Reading a nanobody interface on a PadR-type transcription regulator

Target, the PadR N-terminal domain-containing protein: MAYERLVEKITRENLWLYVMRLLMDRPMYAYEIRERISEEFGFEPATITVYVVLYAMEREGLLSSFKEESAGKKVARRYYRPTEKGIETFRRGVDLLKETARRLSPPG
Starting nanobody: QVQLQESGGGLVQAGGSLTLSCAVSGLTSSTFIYGWFRQAPGKEREFVAAIFQGDGATYYTDSVKGRFTISRDNAKNTVFLQMNSLKPEDTAVYYCAAIILIRTGGPLSFRLKFYWGQGTQVTVSS

Predicted complex (target, then binder):
């Protein structure tokens, strides 16, 4: 229970870290982001959770979005990309995780 | 706290249109998102469309983009799903949902709590 609670806190409840990491590679749309989280990080967020996280990240200024027509489909999709603030915030988040792990590590 | 009741389901021929309504009551000011979900026989419930209460931003699953439109009438506390160009694959029980965001830390640390309606059947015949 304690470990499983920690996993939830680090993954689903802080999904923005994983979203940011993926979008640093290239712009993506929401369904693509969900699939890539499953493939790259081994957990499956609900589709609606991904939309909520993207919405919140954009309102916090970590992402921006734009619409682009997908090849062969004629249906525009909303793509997301990091802002400079988003990349900086992500790096501070990763640094916090690294330092926390270092401090919790036993000497031997 | 939030109560939802769907209406407007029924039988429609492929290519036809249908409008679903969801009457919302209770503590609606706490709701972050209203959404439509659907469950086809033998499948899990899947996301269809969402509308954010704050700025009215809308999102759709790929299979319904360009055909379905979610909207909300704030004065009547009603959420709508306009479904056009219906296909047999759209056959499902459609559920309205109110989604509350429960923060567990800063603004990006949260979990979701769902309130569901009873569902309304949509059947699209070929």
């Amino acid at each position: 229970m304690a470990y499983e609670r920690l996993v939830e806190k680090i993954t689903r409840e802080n999904l923005w870290l994983y979203v940011m990491r993926l979008l640093m590679d290239r712009p993506m749309y929401a369904y693509e982001i969900r699939e890539r989280i499953s493939e790259e990080f081994g957990f499956e967020p609900a589709t609606i959770t991904v939309y909520v996280v993207l919405y919140a990240m954009e309102r916090e200024g970590l992402l921006s979005s734009f619409k682009e027509e997908s090849a062969g489909k004629k249906v525009a999709r909303r793509y997301y990309r990091p802002t400079e603030k988003g990349i900086e915030t992500f790096r501070r988040g990763v640094d916090l995780l690294k330092e926390t792990a270092r401090r919790l590590s036993p000497p031997g | 706290q939030v109560q939802l009741q769907e209406s407007g389901g029924g039988l429609v021929q492929a290519g036809g249109s249908l409008t679903l309504s969801c009457a919302v009551s209770g503590l609606t000011s706490s709701t972050f998102i209203y959404g439509w979900f659907r469950q086809a026989p033998g499948k899990e419930r899947e996301f269809v469309a969402a509308i954010f209460q704050g700025d009215g931003a809308t999102y759709y699953t790929d299979s319904v983009k360009g055909r379905f439109t979610i909207s909300r009438d704030n004065a009547k506390n009603t959420v709508f799903l306009q479904m056009n160009s219906l296909k047999p694959e759209d056959t499902a029980v459609y559920y309205c949902a109110a989604i509350i965001l429960i923060r567990t830390g800063g603004p990006l640390s949260f979990r979701l709590k769902f309130y569901w309606g009873q569902g309304t059947q949509v059947t699209v015949s070929s």

The target is an archaeal transcription regulator domain, and the sequence shown may be only one domain of the full protein. The binder is a nanobody, a single antibody domain that makes contact through three loops (CDR1, CDR2 and CDR3) and some framework residues. Numbering is sequential along each chain. Every structure and every binding effect described here is computed, not measured, so whether any of these designs really binds is unknown.

The site lies mostly on target helices. Its centre is greasy, with Ile48, Val52, Val53, Ala56 and Met57, and the aromatic rings of Tyr51 and Tyr55 lie among these residues. Charge surrounds it: Glu13 and Glu60 are acidic, while Arg59 and the strand residues Arg77 and Arg78 are basic. In the starting nanobody, CDR3 covers much of the greasy centre through Leu108, Phe110 and Leu112. CDR2 reaches target Tyr51, Val52 and Tyr55, and framework Asp62 forms a salt bridge with target Arg77.

Each mutant below is compared with the working design, which is the best design so far and begins as the starting nanobody.

1. The first mutant carries F52R. Phe52 sits in CDR2 and packs against target Val52 and Tyr55. Predicted binding is essentially unchanged, so the working design stays as it is. Arg52 keeps contact with target Tyr55 but loses Val52, and neighbouring Asp55 loses its hydrogen bond to target Tyr55. The contacts do not show what makes up for these losses.

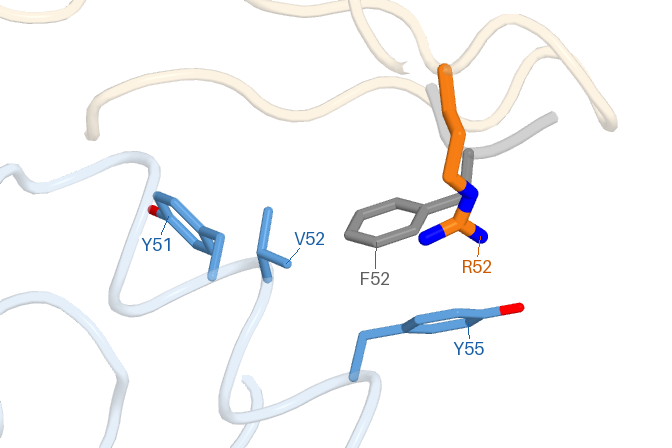
Substitution F52R, with target Tyr51, Val52 and Tyr55 in blue, the old side chain in gray and the new one in orange. Here and below, any dashes link polar atoms that lie close in one sampled model; the discussion ignores those that don't recur across predictions.

2. The next substitution is Y59E, also in CDR2. Tyr59 lies against target Tyr51. The mutant is predicted to stabilize the complex and becomes the working design. Glu59 still touches target Tyr51 and adds a salt bridge with target Arg78. The likely reason is charge: an acidic side chain suits this basic edge of the target better than a neutral ring does.

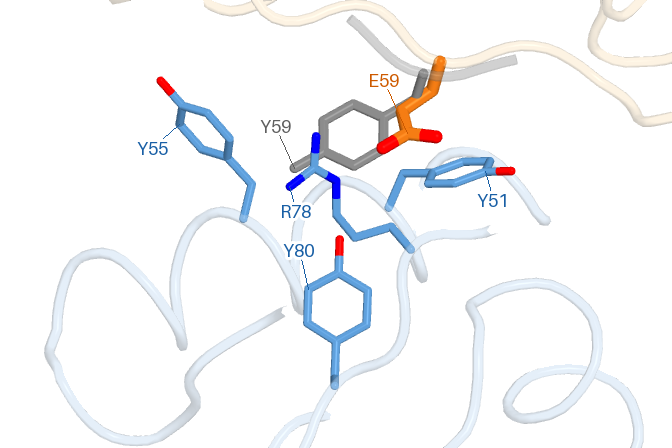
Substitution Y59E, with target Tyr51, Tyr55, Arg78 and Tyr80.

3. Here the substitution is A50V. Ala50, at the start of CDR2, is so small that it makes only marginal contact with target Ile48. The predicted effect is positive, and A50V is carried forward. Val50 now packs properly on target Ile48, and CDR3 Leu101 gains contact with target Val52, although CDR1 Phe32 lets go of target Val52 and Tyr55. The extra greasy surface against Ile48 probably accounts for the gain.

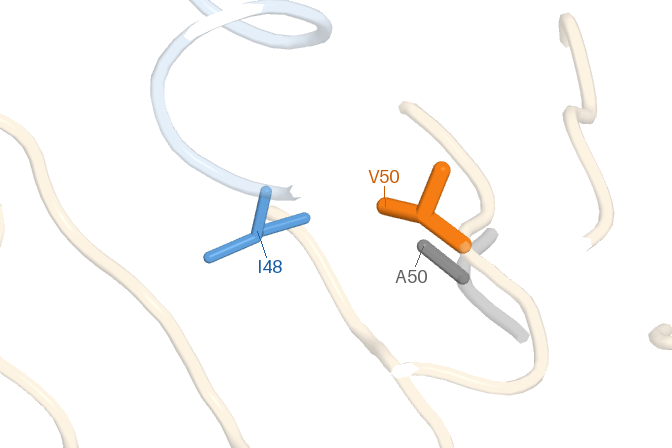
Substitution A50V, with target Ile48.

4. A57V enlarges another CDR2 alanine. Ala57 rests against target Tyr55. The mutant ranks level with the working design, which is kept. Val57 touches the same tyrosine and nothing new, so the added bulk seems to bring no useful contact.

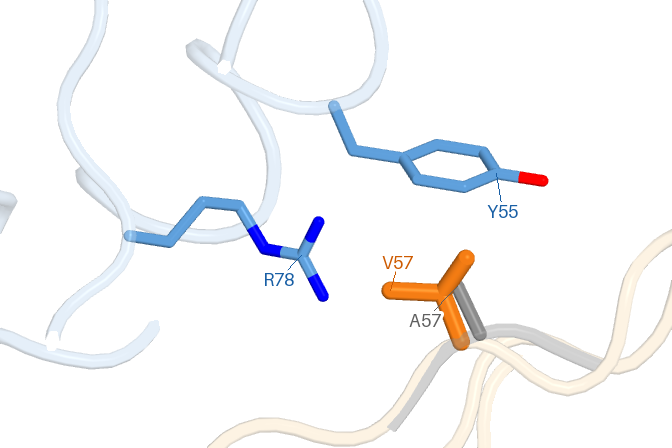
Substitution A57V, with target Tyr55 and Arg78.

5. G54A adds a single methyl group in CDR2, where Gly54 only just reaches target Tyr55. The modelled interaction is neither stronger nor weaker, and the substitution is not carried forward. Ala54 makes slight contact with target Tyr55 and Arg59. Around it, Phe32 regains target Val52 and Tyr55, while Phe52 and Leu101 both lose Val52. These gains and losses may roughly cancel.

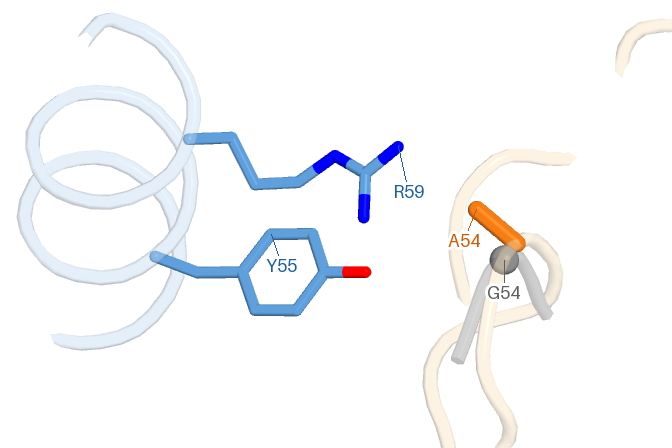
Substitution G54A, with target Tyr55 and Arg59.

6. E59Y puts the original tyrosine back at position 59, now alongside Val50. Glu59 packs on target Tyr51 and pairs with target Arg78. Predicted binding is greatly reduced, and the working design keeps its glutamate. Tyr59 holds on to target Tyr51, but the salt bridge is gone. This agrees with the earlier Y59E result and again suggests that the negative charge matters here.

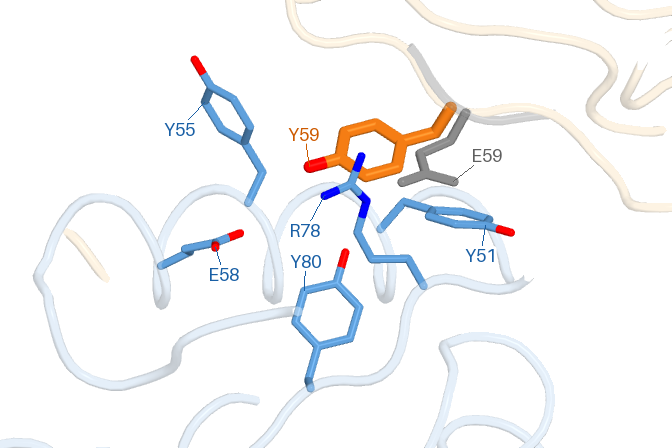
Substitution E59Y, with target Tyr51, Tyr55, Glu58, Arg78 and Tyr80.

7. I100L exchanges one greasy CDR3 side chain for another of the same size. Ile100 has no steady contact with the target. Predicted binding does not change, and the working design stands. Leu100 makes no steady contact either, which fits a position that the target hardly senses.

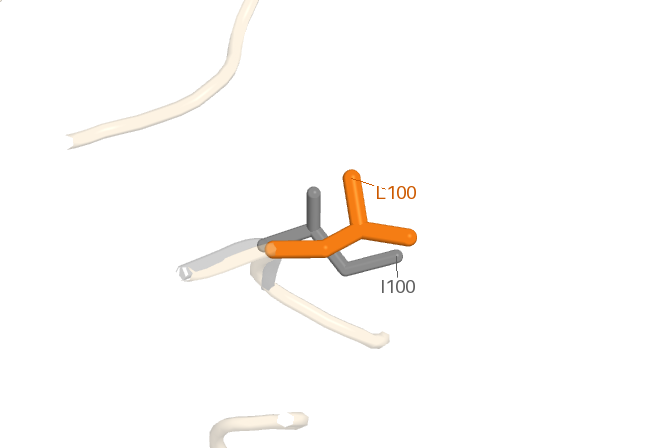
Substitution I100L, with no target residue close enough to be drawn.

8. L101D changes the next CDR3 residue. Leu101 packs on target Val52. The mutant is predicted to destabilize the complex severely and is dropped. Asp101 has no steady contact with the target, and the whole modelled pose shifts: Phe52 leaves target Val52, and the salt bridges from Glu59 to target Arg78 and from Asp62 to target Arg77 are lost. A charged group is probably a poor replacement for a greasy one beside Val52.

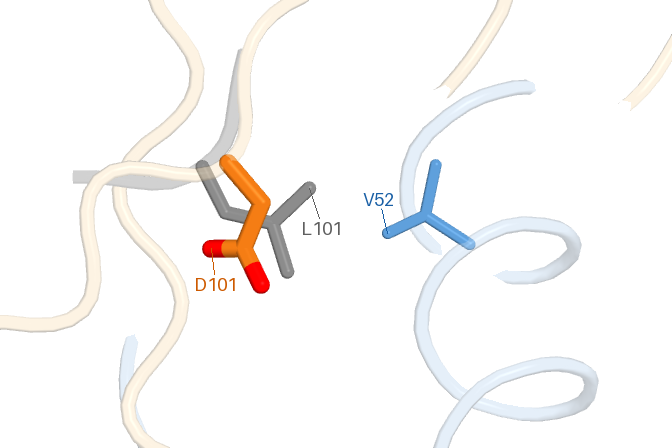
Substitution L101D, with target Val52.

9. F110R alters the middle of CDR3. The ring of Phe110 packs on target Val52, Val53 and Ala56, and its backbone hydrogen-bonds with the backbone of target Glu13. The modelled interaction becomes far weaker, so Phe110 stays. Arg110 keeps the backbone bond and gains a salt bridge with target Glu60, but its contacts with the three greasy residues disappear. Leu108 also loses target Ala56 and Met57. One new ion pair apparently does not repay the lost greasy contact.

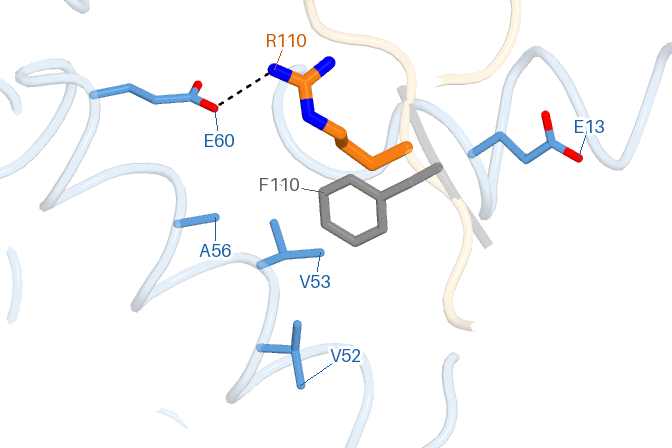
Substitution F110R, with target Glu13, Val52, Val53, Ala56 and Glu60.

10. G54W places a large aromatic side chain where Gly54 just reaches target Tyr55. The mutant ranks lower than the working design, which is retained. Trp54 packs on target Arg59, and no other contact is lost. The listed contacts therefore do not explain the drop, though a bulky ring in place of glycine may fit poorly.

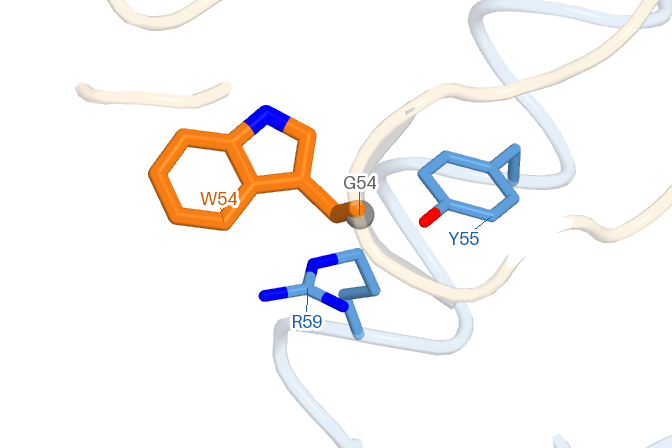
Substitution G54W, with target Tyr55 and Arg59.

11. This mutant combines I33L in CDR1 with P107L in CDR3. Ile33 packs on target Val52, and Pro107 packs on target Glu60. Together the two substitutions reduce predicted binding, and neither is kept. Both leucines touch the same target residues as before. Phe32 gains target Tyr55, while framework Lys65 loses target Val75. These small changes explain little, and the pair cannot show which substitution is responsible.

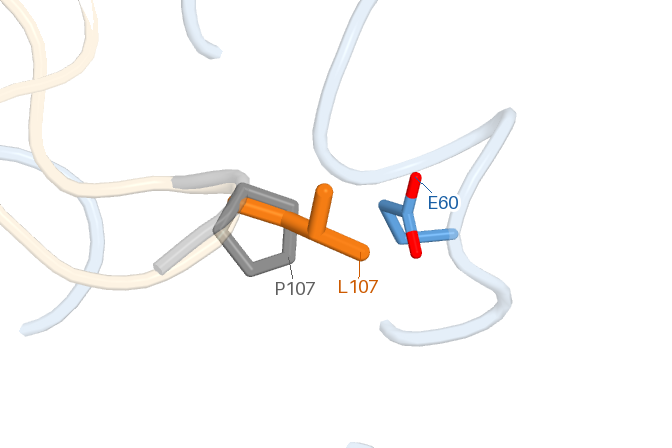
Substitution P107L, with target Glu60.

12. F52W returns to CDR2 position 52, where Phe52 packs on target Val52 and Tyr55. The predicted effect is negative, and phenylalanine remains. Trp52 touches target Tyr51 and Tyr55 but no longer Val52. Nearby, Ile99 loses target Ile48, Leu101 loses Val52 and Phe110 loses Ala56. The larger ring probably disturbs its neighbours' packing, even though Phe32 regains target Val52 and Tyr55.

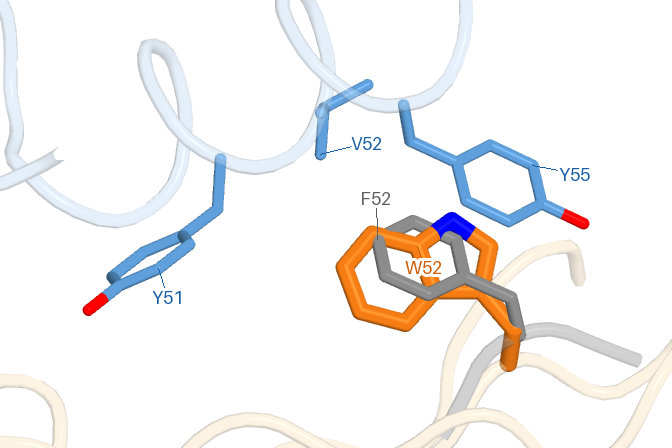
Substitution F52W, with target Tyr51, Val52 and Tyr55.

13. D55L and F114Y are made together. Asp55, in CDR2, hydrogen-bonds to target Tyr55 and packs on it, while Phe114, at the end of CDR3, packs on target Ile48. The pair is predicted to weaken the complex, and the working design is unchanged. Leu55 has no steady target contact, whereas Tyr114 still covers Ile48. Losing a polar partner for target Tyr55 is a plausible cause, but the two substitutions were not separated.

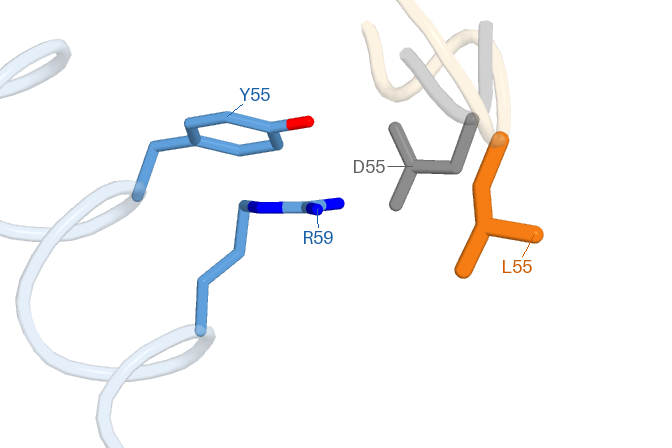
Substitution D55L, with target Tyr55 and Arg59.

14. F52W appears again, this time with L108R. Leu108, in CDR3, packs on target Trp16, Ala56, Met57, Glu60 and Leu62. This mutant ranks far below the working design and is set aside. Arg108 forms a salt bridge with target Glu60 and reaches Thr89, but gives up Ala56, Met57 and Leu62. F52W alone has a smaller predicted penalty, so L108R probably adds harm by placing charge where the target is greasy.

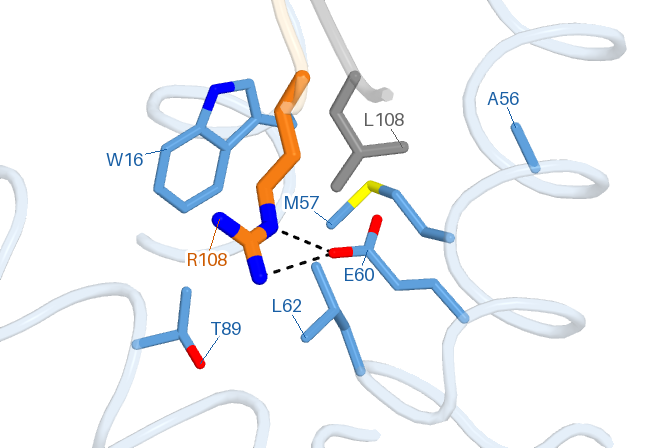
Substitution L108R, with target Trp16, Ala56, Met57, Glu60, Leu62 and Thr89.

15. F110W keeps position 110 aromatic but makes it larger. Phe110 packs on target Val52, Val53 and Ala56. Predicted binding falls sharply, and the phenylalanine is kept. Trp110 retains the backbone bond with target Glu13 and still touches Val53 and Ala56, but not Val52. Lys65, Pro107 and Leu108 each lose a target contact as well. The extra size probably costs this packed spot more than it adds.

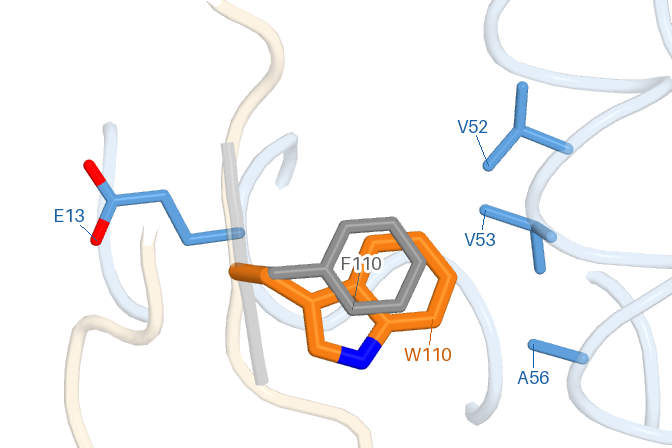
Substitution F110W, with target Glu13, Val52, Val53 and Ala56.

16. F52L gives position 52 a smaller, non-aromatic side chain in place of the ring that packs on target Val52 and Tyr55. The complex is predicted to be strongly destabilized, and Phe52 stays. Leu52 reaches target Tyr55 only, and Asp55 loses both its hydrogen bond to that tyrosine and its packing on it. Leucine is greasy too, so the smaller contact surface is the likelier problem.

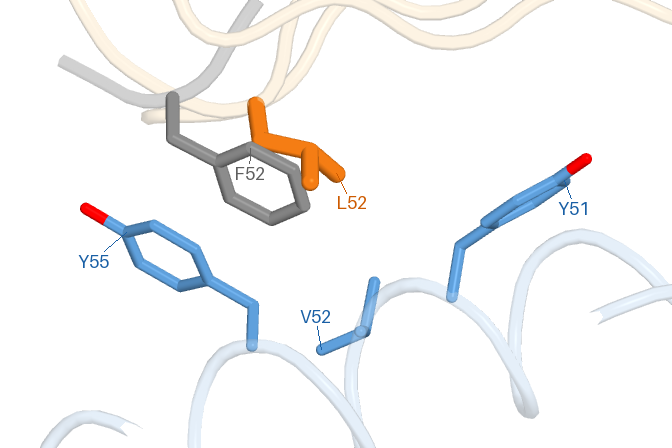
Substitution F52L, with target Tyr51, Val52 and Tyr55.

17. V50S replaces the valine that packs on target Ile48. The modelled interaction is much weaker, and Val50 is retained. Ser50 makes only slight contact with Ile48, and Phe110 loses target Ala56. Phe32 regains target Val52 and Tyr55, and Ile33 moves onto Ile48, yet this does not compensate. A small polar group is probably a poor match for the greasy Ile48.

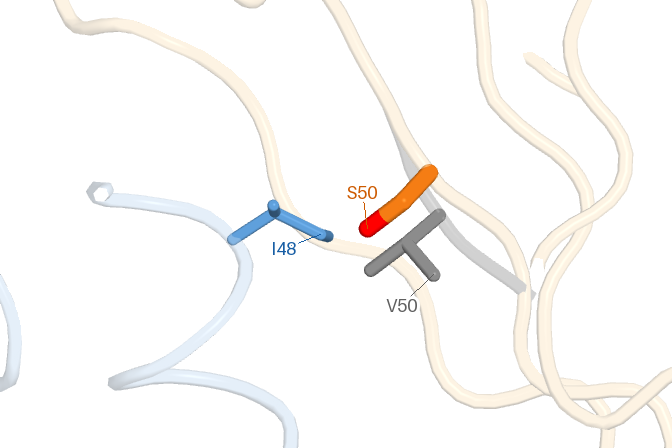
Substitution V50S, with target Ile48.

18. I33A and G54A are made together. Ile33, in CDR1, packs on target Val52, and Gly54 only just reaches target Tyr55. Predicted binding is improved, and this mutant becomes the working design. Ala33 has no steady target contact, and Ala54 lightly touches target Tyr55 and Arg59. Phe32 regains target Val52 and Tyr55, while Leu101 loses Val52. G54A alone brings the same shifts without a predicted gain, so I33A seems to be needed, perhaps by relieving crowding, but it was never tested alone.

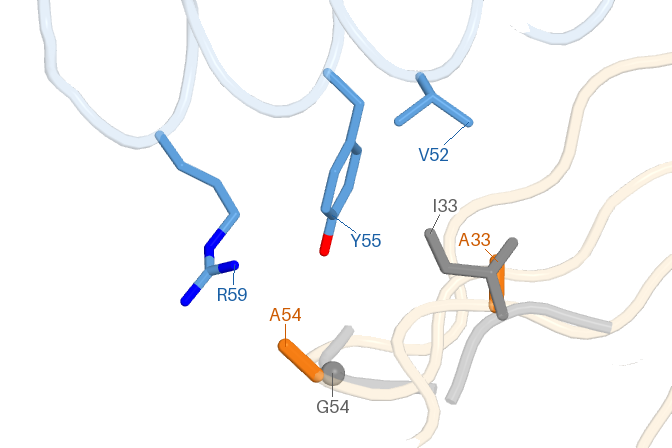
Substitutions I33A and G54A, with target Val52, Tyr55 and Arg59.

The best design overall is therefore the last mutant, which differs from the starting nanobody by I33A, A50V, G54A and Y59E. It is predicted to bind far better than the start, and its modelled interface is confident.

Final design: QVQLQESGGGLVQAGGSLTLSCAVSGLTSSTFAYGWFRQAPGKEREFVAVIFQADGATEYTDSVKGRFTISRDNAKNTVFLQMNSLKPEDTAVYYCAAIILIRTGGPLSFRLKFYWGQGTQVTVSS

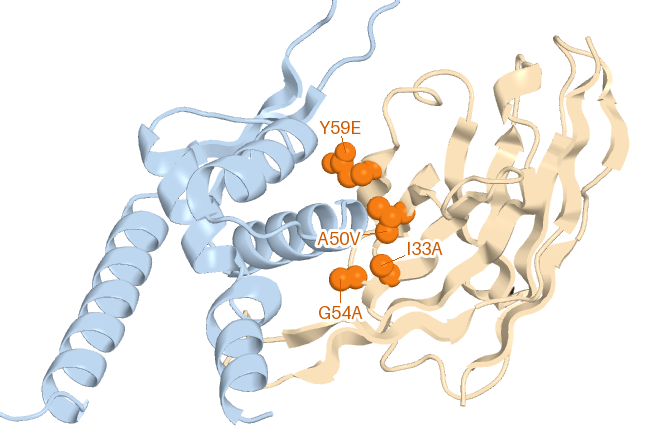
The whole final complex, with the target in pale blue, the binder in pale orange and the side chains that differ from the start as orange spheres.

What this target wants from a binder, according to the predictions, is a well-fitted greasy core with matched charges at its edge. In CDR3, the predictions favor phenylalanine at 110, facing target Val52, Val53 and Ala56: both arginine and the larger tryptophan are costly. Leucine is favored at 101, where aspartate disrupts the modelled pose, and probably at 108, where arginine was tried only alongside F52W.

In CDR2, valine at 50 suits target Ile48 better than alanine or serine. Phenylalanine is the safest choice at 52, since leucine and tryptophan both do worse, although arginine made no difference in the starting design. Glutamate at 59 is favored in both directions of exchange, in keeping with its salt bridge to target Arg78. Aspartate at 55 looks useful for target Tyr55, but it was tested only together with a change at 114.

Position 54 should stay small: alanine is tolerated and tryptophan is not favored. Alanine at 33 is favored only in combination with G54A. Positions 57 and 100 accept the modest greasy changes tried and offer little to gain.

What to avoid is charge or polarity against the greasy centre, even when it brings a new salt bridge, and extra bulk where the packing is already close.